Biochemist: This site on DCN1, Defective in cullin neddylation protein 1 from Yarrowia lipolytica, mixes hydrophobic side chains with many carboxylates. How does an antibody Fv cover the greasy parts without stranding charges away from water?

The target sequence is: MVRSDWRAQEIRRVMTFTGSKEKTARDALEKFDWNVEVAIDHILNTPQVDLSGASKVFDKYRNADSDEIDLDGTIQYITDLGLSLEEPTVLAVAMTAGSPSVGTFTRKPFVEGWAAIGGDTLPAQQKLCRSFAESMTSLNADFQKIYKFTYGFLLQEGQRVLPQETAVDYWRLLLTGKYEHLDKWLSFVTEKYKRNISRDAWNMLYEFMLFQAKDPSLESYDEDGAWPSVIDEYVEFLKE

The starting heavy (HC) and light (LC) variable domains are: VH: QVQLQQSGPRLVRPSQTLSLTCAISGDSVSSHLAAWSWIRQSPSRGLEWLGRTYYDSKWYNKYAVSVESRITVNPDTSRNQFTLQLNSVTPEDTALYYCARLKLTTMKGIYFDYWGQGTLVTVSS VL: QSALTQPASVSGSPGQSITISCTGTSSDVGRYNDVHWYQQHPDKAPKVLLYEVSRRPSGVSSRFSGSKSGNTASLTISGLQAEDQADYHCQSFDSSSTWVFGGGTKLTVL

The two are predicted to dock like this:
Amino acid sequence: MVRSDWRAQEIRRVMTFTGSKEKTARDALEKFDWNVEVAIDHILNTPQVDLSGASKVFDKYRNADSDEIDLDGTIQYITDLGLSLEEPTVLAVAMTAGSPSVGTFTRKPFVEGWAAIGGDTLPAQQKLCRSFAESMTSLNADFQKIYKFTYGFLLQEGQRVLPQETAVDYWRLLLTGKYEHLDKWLSFVTEKYKRNISRDAWNMLYEFMLFQAKDPSLESYDEDGAWPSVIDEYVEFLKE
Amino acid sequence: QVQLQQSGPRLVRPSQTLSLTCAISGDSVSSHLAAWSWIRQSPSRGLEWLGRTYYDSKWYNKYAVSVESRITVNPDTSRNQFTLQLNSVTPEDTALYYCARLKLTTMKGIYFDYWGQGTLVTVSS
Amino acid sequence: QSALTQPASVSGSPGQSITISCTGTSSDVGRYNDVHWYQQHPDKAPKVLLYEVSRRPSGVSSRFSGSKSGNTASLTISGLQAEDQADYHCQSFDSSSTWVFGGGTKLTVL
Repeated sequence: MVRSDWRAQEIRRVMTFTGSKEKTARDALEKFDWNVEVAIDHILNTPQVDLSGASKVFDKYRNADSDEIDLDGTIQYITDLGLSLEEPTVLAVAMTAGSPSVGTFTRKPFVEGWAAIGGDTLPAQQKLCRSFAESMTSLNADFQKIYKFTYGFLLQEGQRVLPQETAVDYWRLLLTGKYEHLDKWLSFVTEKYKRNISRDAWNMLYEFMLFQAKDPSLESYDEDGAWPSVIDEYVEFLKE
Repeated sequence: QVQLQQSGPRLVRPSQTLSLTCAISGDSVSSHLAAWSWIRQSPSRGLEWLGRTYYDSKWYNKYAVSVESRITVNPDTSRNQFTLQLNSVTPEDTALYYCARLKLTTMKGIYFDYWGQGTLVTVSS
Repeated sequence: QSALTQPASVSGSPGQSITISCTGTSSDVGRYNDVHWYQQHPDKAPKVLLYEVSRRPSGVSSRFSGSKSGNTASLTISGLQAEDQADYHCQSFDSSSTWVFGGGTKLTVL
């Protein structure tokens, strides 16, 4: 019995039972030491995500030379999604598609991210964007993920902290209409704090906004607690 | 505050290369949140976007179709500036030339928010 | 590529409202919300007046407003003042990923 005939036979058995393609069957067999029953069970209990639809959308906007959606392609893509570059929903798209930075999408994160939530066509992505916009109207867990994502998305290679001007711009984008005291926070940052923004400061502002919503007078605020010093300074600024 | 300061010759002969420089203060030419453009203005054509340079892990350039065979926009990170080279000029290239920043971040939109002072270039024999 | 069409000139008296049109195509003004207006005084660089059709930057008077219908954007100046005398340029992003401008409109305040 030839060794290659044995393995090809097991691959065909997995394909026949599961309806999977040869690569899927082979990968599962290799993972589970060529145990056919275990490989079949794995495939049947693992959702298969078709990437071809999202890949066709990516192809429409990519730079042919780099296989990336560059700045120009990003503008066309966001416009075709029915979005303005001024609206926070663009950041939900960037997070979903795993964008590494402003003005760029790369193939693998884009295709996998959209496919995972059913964004298989441009119209499907447009519909999902309307849902994103609805979920971004309040401070909720989904919005917090986008808020935290935004910090790393804005960092340029080699930066350890976010420039204050950039942070201020994106706080206005994300938090206008969501944080009652946004103008006070921005005044504090630009007039008193005057430093670039750490990731911890960025993330902890969100936690502070939730705290302040529950205790508007800040009577339970603990200056010796786990708040970063920038939040302590802000609370002092508010009392002036 | 961002400031763009232009320099370069005001008279160029036909068939020569027009070369202009735009020095940037208050921002970086290699900022991934900005693109750096050249725009010209003439009575017959009004404002005309010529091209830009943009850095995101590497340099990307885009040029208007009308000039793409003759134009180069070059960044210079060491001097924090960018240049326009327009080859084989004719009298139709006579115009007031501006450099401008295209801000790529939100709140300001995608428009030219800072402009240089302008350089009137005449192409004549 | 395709120039946006603006009237060459418009005039009005102080206190009046005037409207400047900017007509493009379904490949630019009709497709994108990246439609901007610039004000340019003599011997000065253009200055953004409105962006994304109708949004005003900080420091721009509410007398300036913008709208878009189909392939035509409009700039409206209410309560016309002498210092509004300038050239006005519209701009749009287009389907070839470039920026196109209108020919400009000279506003004369009588």

Structural biologist: We can compare variants, each with its parent, the best design so far. All structures and outcomes here are computed, with no experiment behind them. Numbering is sequential along each chain, rather than by an antibody scheme.

Biochemist: What does p.Thr105Tyr do in HC CDR3?

Structural biologist: Predicted binding is about unchanged, so the parent stays. Tyrosine rests against target Tyr170, as threonine does. Target Glu86 trades hydrogen bonds from the HC backbone for one from LC Tyr51, so gains and losses may cancel.

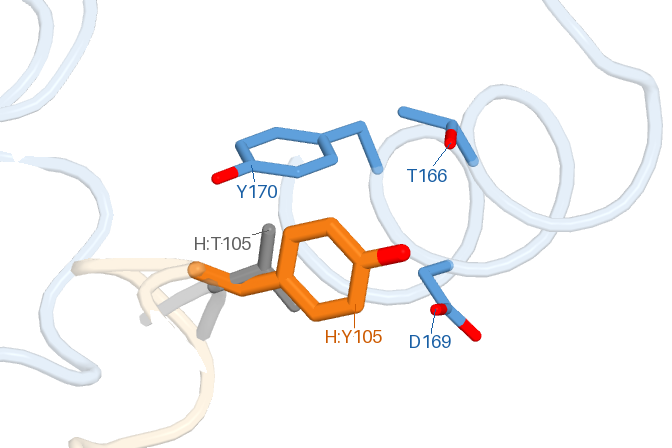
HC p.Thr105Tyr, with the old side chain gray, the new one orange, and target Thr166, Asp169 and Tyr170 blue. In every panel, a dashed line is a polar contact in that particular model; the discussion ignores those that don't recur across predictions.

Biochemist: And HC p.Lys108Ala, in the same loop?

Structural biologist: The modelled interface improves greatly, making this the parent. Lysine offers only a backbone hydrogen bond to target Glu86, whereas alanine nestles against target Thr74, Ile75 and Leu85. A methyl group probably fits this largely nonpolar patch better than a long, charged chain.

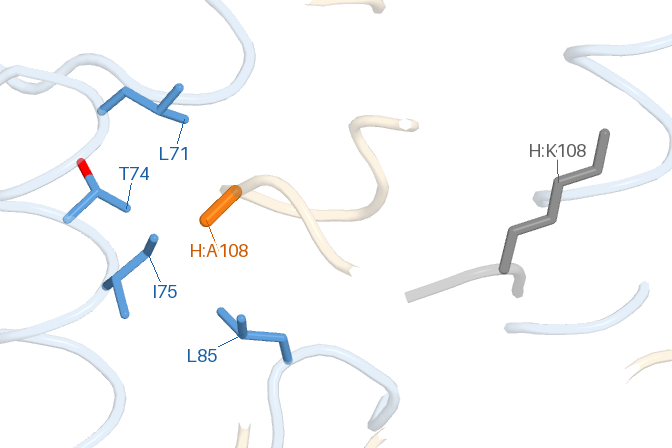
HC p.Lys108Ala near target Leu71, Thr74, Ile75 and Leu85, with the old binder overlaid on the new pose.

Biochemist: What about HC p.Leu33Asn + p.Tyr54Trp, in CDR1 and CDR2?

Structural biologist: The pair is predicted to bind far more weakly and is dropped. Tryptophan keeps the contact with target Leu71 and adds Asp70. Asparagine abandons target Val102 and Thr166 to hydrogen-bond with Gln156, while HC Ser30 and His32 lose their hydrogen bonds. Disturbing CDR1 may be the cost, but neither mutation is tested alone.

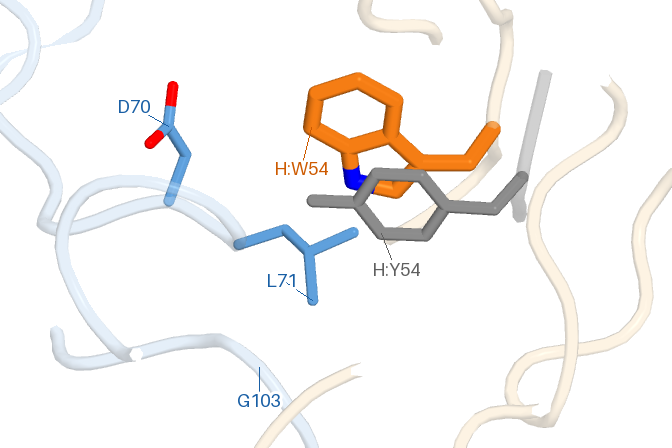
HC p.Tyr54Trp with target Asp70, Leu71 and Gly103.

Biochemist: How does HC p.Asp56Lys + p.Lys103Arg fare, in CDR2 and CDR3?

Structural biologist: It is probably less likely to bind, by the model, so the parent stands. The new lysine swaps aspartate's hydrogen bonds with target Ser101 and Thr104 for one to the Val102 backbone. Arginine turns a glancing contact with target Asp169 into a salt bridge, which apparently does not ensure a net gain.

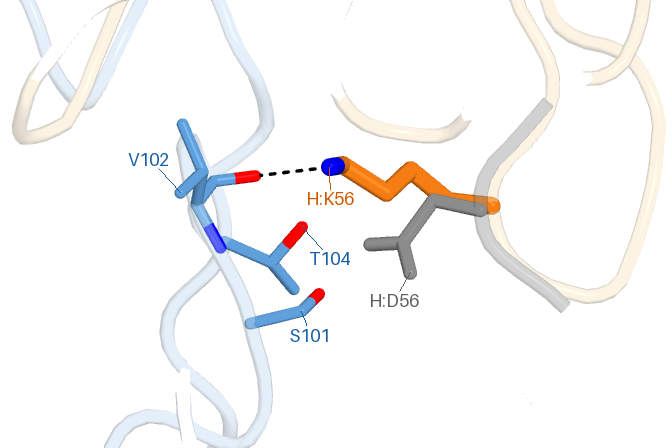
HC p.Asp56Lys with target Ser101, Val102 and Thr104.

Biochemist: And HC p.Asp56His + p.Ala108Lys?

Structural biologist: This is predicted to diminish binding sharply and is set aside. The binder cannot be placed reliably, so the new contacts are unknown. Losing alanine's fit against target Thr74, Ile75 and Leu85 would agree with the earlier round, though histidine may contribute.

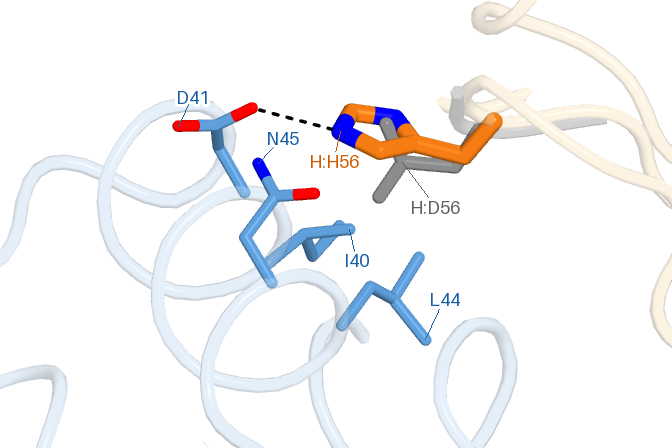
HC p.Asp56His with target Ile40, Asp41, Leu44 and Asn45, the old binder overlaid on the new pose.

Biochemist: What comes of HC p.Asp56Arg + p.Thr105Ile?

Structural biologist: It is predicted to bind more tightly, and both mutations carry forward. Arginine hydrogen-bonds to the target Val102 backbone in place of Ser101 and Thr104. Isoleucine lies against target Glu86, like the parent's threonine, and LC Tyr51 gains a hydrogen bond to that glutamate. Lysine at HC 56 makes the same backbone bond, so that bond alone hardly explains the gain.

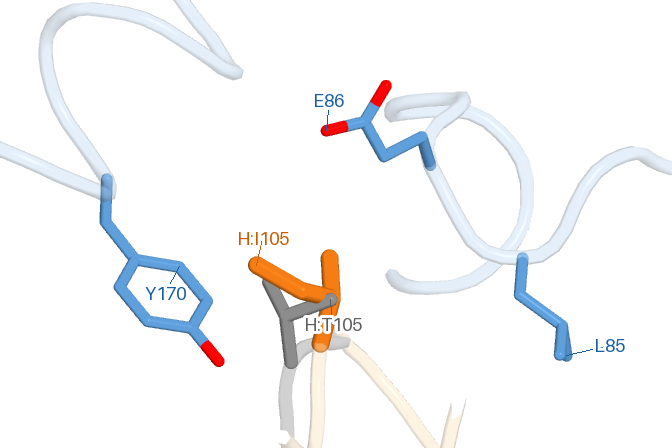
HC p.Thr105Ile with target Leu85, Glu86 and Tyr170.

Biochemist: What about LC p.Glu52Ala + p.Phe93Trp, in CDR2 and CDR3?

Structural biologist: Together they are predicted to boost binding, giving a new parent. Alanine gives up hydrogen bonds to target Ser84 and Leu85 and touches Glu86. Tryptophan keeps phenylalanine's contacts with target Ile75 and Gln76, though not Asp72. Removing a carboxylate near target Glu86 may ease repulsion, but this round cannot divide the credit.

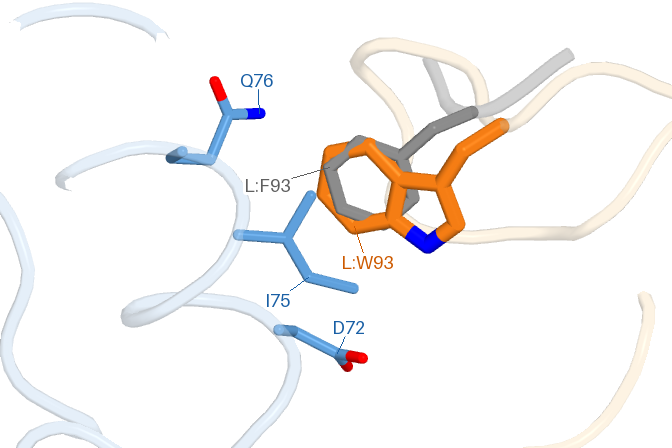
LC p.Phe93Trp with target Asp72, Ile75 and Gln76.

Biochemist: What happens with LC p.Trp93Ala?

Structural biologist: The modelled interface holds about level, and the parent keeps tryptophan. Alanine loses target Ile75 and Gln76, while HC Ile105 picks up target Tyr170 and Leu173. The ring seems dispensable, perhaps because other contacts compensate.

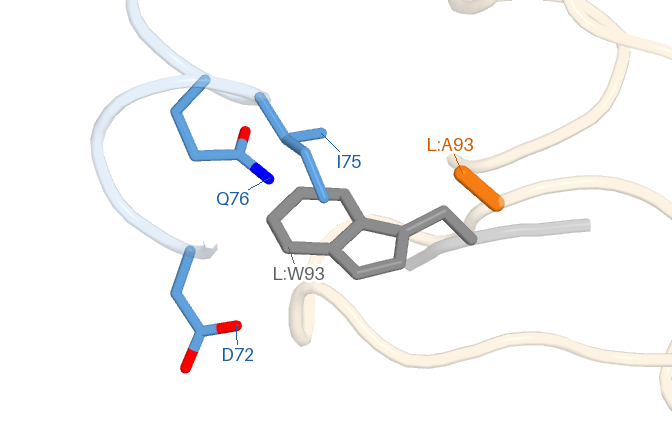
LC p.Trp93Ala with target Asp72, Ile75 and Gln76.

Biochemist: And p.Met107Phe, in HC CDR3?

Structural biologist: The modelled interface deteriorates, so methionine stays. In the parent it fills a pocket lined by target Thr74, Val90, Ala94, Ser99, Gly103, Phe105 and Phe153. Phenylalanine adds target Ile78 and Val102 but loses Ala94, Ser99, Phe153 and a backbone hydrogen bond to Gly103. A flexible thioether presumably threads in where a rigid ring cannot.

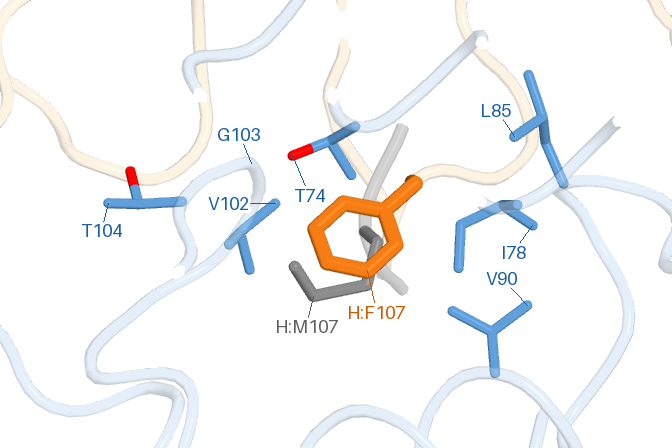
HC p.Met107Phe with target residues including Thr74, Ile78, Val90 and Gly103.

Biochemist: What does p.Trp99Ala do in LC CDR3?

Structural biologist: By the model, it is about as likely to bind, and the parent remains. Neither side chain engages the target consistently, so there may be little to lose.

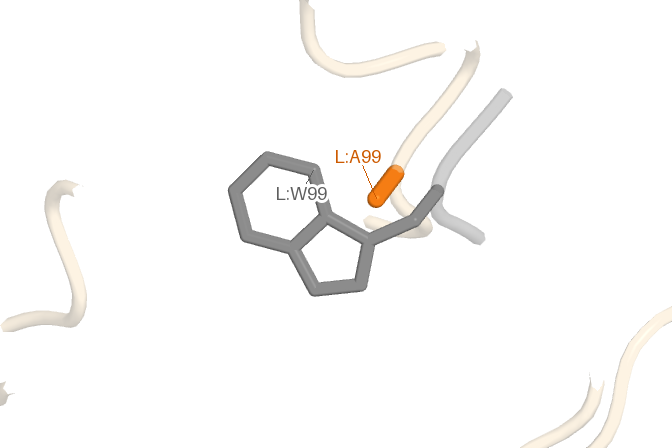
LC p.Trp99Ala, with no target residue near enough to draw.

Biochemist: And LC p.Trp99Tyr?

Structural biologist: That is predicted to bind slightly more tightly and becomes the parent. Tyrosine only grazes target Leu71. Elsewhere, LC Tyr32 reaches target Ile75 and LC Asn33 hydrogen-bonds to target Glu86, so the small benefit may be indirect.

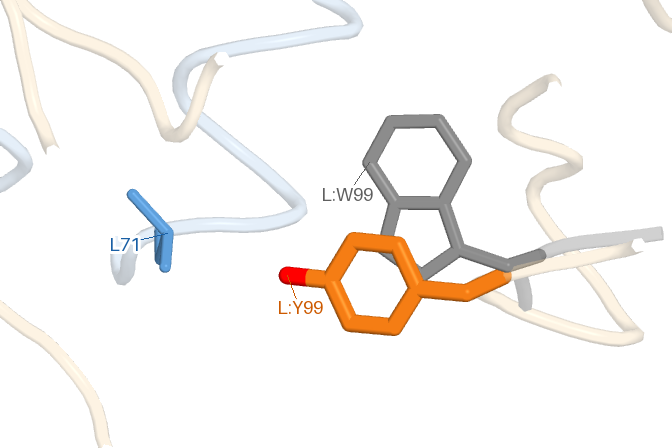
LC p.Trp99Tyr with target Leu71.

Biochemist: How about LC p.Arg55Asn + p.Ser95Leu, in CDR2 and CDR3?

Structural biologist: Predicted binding hardly moves, and neither is kept. Asparagine forfeits arginine's salt bridge to target Glu86, while leucine makes fuller contact with target Gln76 than serine does. These effects may offset each other.

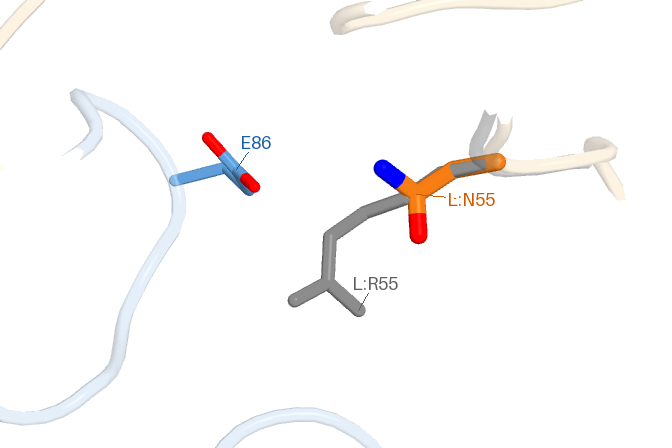
LC p.Arg55Asn with target Glu86.

Biochemist: What follows from p.Ile110His, in HC CDR3?

Structural biologist: The modelled interface is about as good, so isoleucine stays. Histidine meets target Ile75, where the parent's isoleucine has no lasting contact. Target Glu165 gains a salt bridge with HC Lys103 but also comes near HC Asp113, plausibly balancing attraction with repulsion.

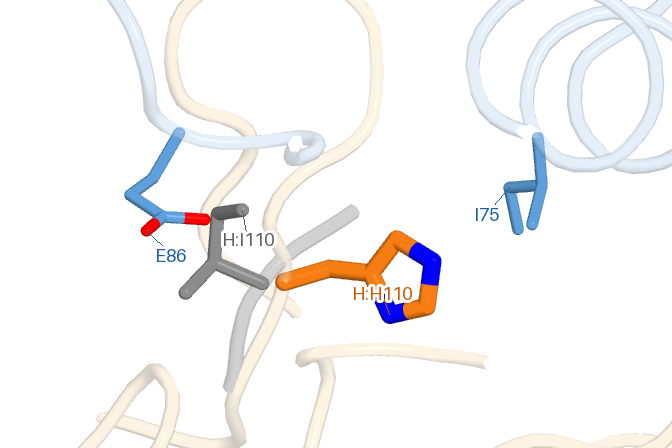
HC p.Ile110His with target Ile75 and Glu86.

Biochemist: And HC p.Arg56Met + LC p.Trp93Lys?

Structural biologist: The pair is predicted to diminish binding and is not adopted. Methionine touches target Val102 but loses arginine's hydrogen bonds to that residue and Ser101. Lysine loses tryptophan's hydrogen bond to target Asp72 and brings a charge beside Ile75 and Leu85. Either change could be responsible.

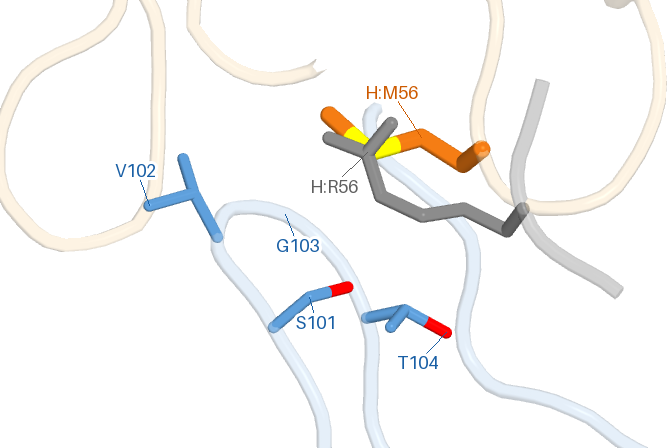
HC p.Arg56Met with target Ser101, Val102, Gly103 and Thr104.

Biochemist: Which design ranks best overall?

Structural biologist: The one with HC p.Asp56Arg + p.Thr105Ile + p.Lys108Ala and LC p.Glu52Ala + p.Phe93Trp + p.Trp99Tyr. It is predicted to bind far more tightly than the start, with a confidently modelled interface.

Its sequence is: VH: QVQLQQSGPRLVRPSQTLSLTCAISGDSVSSHLAAWSWIRQSPSRGLEWLGRTYYRSKWYNKYAVSVESRITVNPDTSRNQFTLQLNSVTPEDTALYYCARLKLITMAGIYFDYWGQGTLVTVSS VL: QSALTQPASVSGSPGQSITISCTGTSSDVGRYNDVHWYQQHPDKAPKVLLYAVSRRPSGVSSRFSGSKSGNTASLTISGLQAEDQADYHCQSWDSSSTYVFGGGTKLTVL

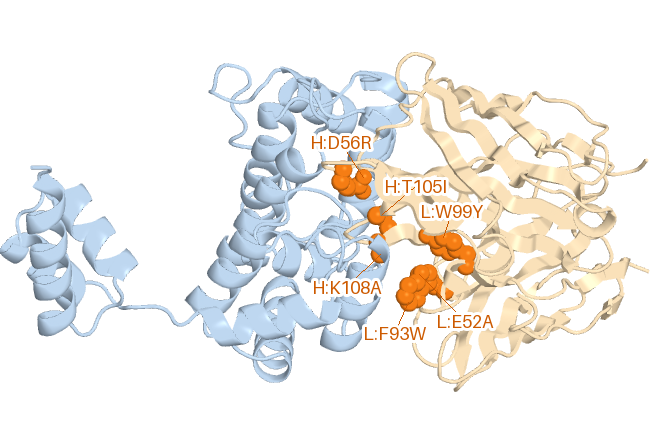
The whole final complex, with the target pale blue, the binder pale orange and side chains differing from the start as orange spheres.

Biochemist: So what does this target want from a binder?

Structural biologist: The predictions favor an HC CDR3 shaped to the hydrophobic surface: a small residue at HC 108 against target Leu85, and flexible methionine at HC 107 in the pocket containing target Val90, Phe105 and Phe153. HC Leu33, Leu104 and Ile105 extend the nonpolar cover.

Around that core, the favored design supplies polar partners. HC Arg56 hydrogen-bonds to target Ser101 and Val102, although its contribution is never isolated. Salt bridges join HC Arg52 and Lys62 to target Asp72, HC Lys103 to target Asp169, and LC Arg31 and Arg55 to target Asp80 and Glu86, respectively. LC 52 is small and neutral. LC 93 and 99 each tolerate alanine, with tyrosine slightly preferred at 99.

The predictions argue against lysine at HC 108 and phenylalanine at HC 107. More tentatively, since the evidence comes from paired mutations, they discourage disturbing HC CDR1 or placing a carboxylate beside target Glu86.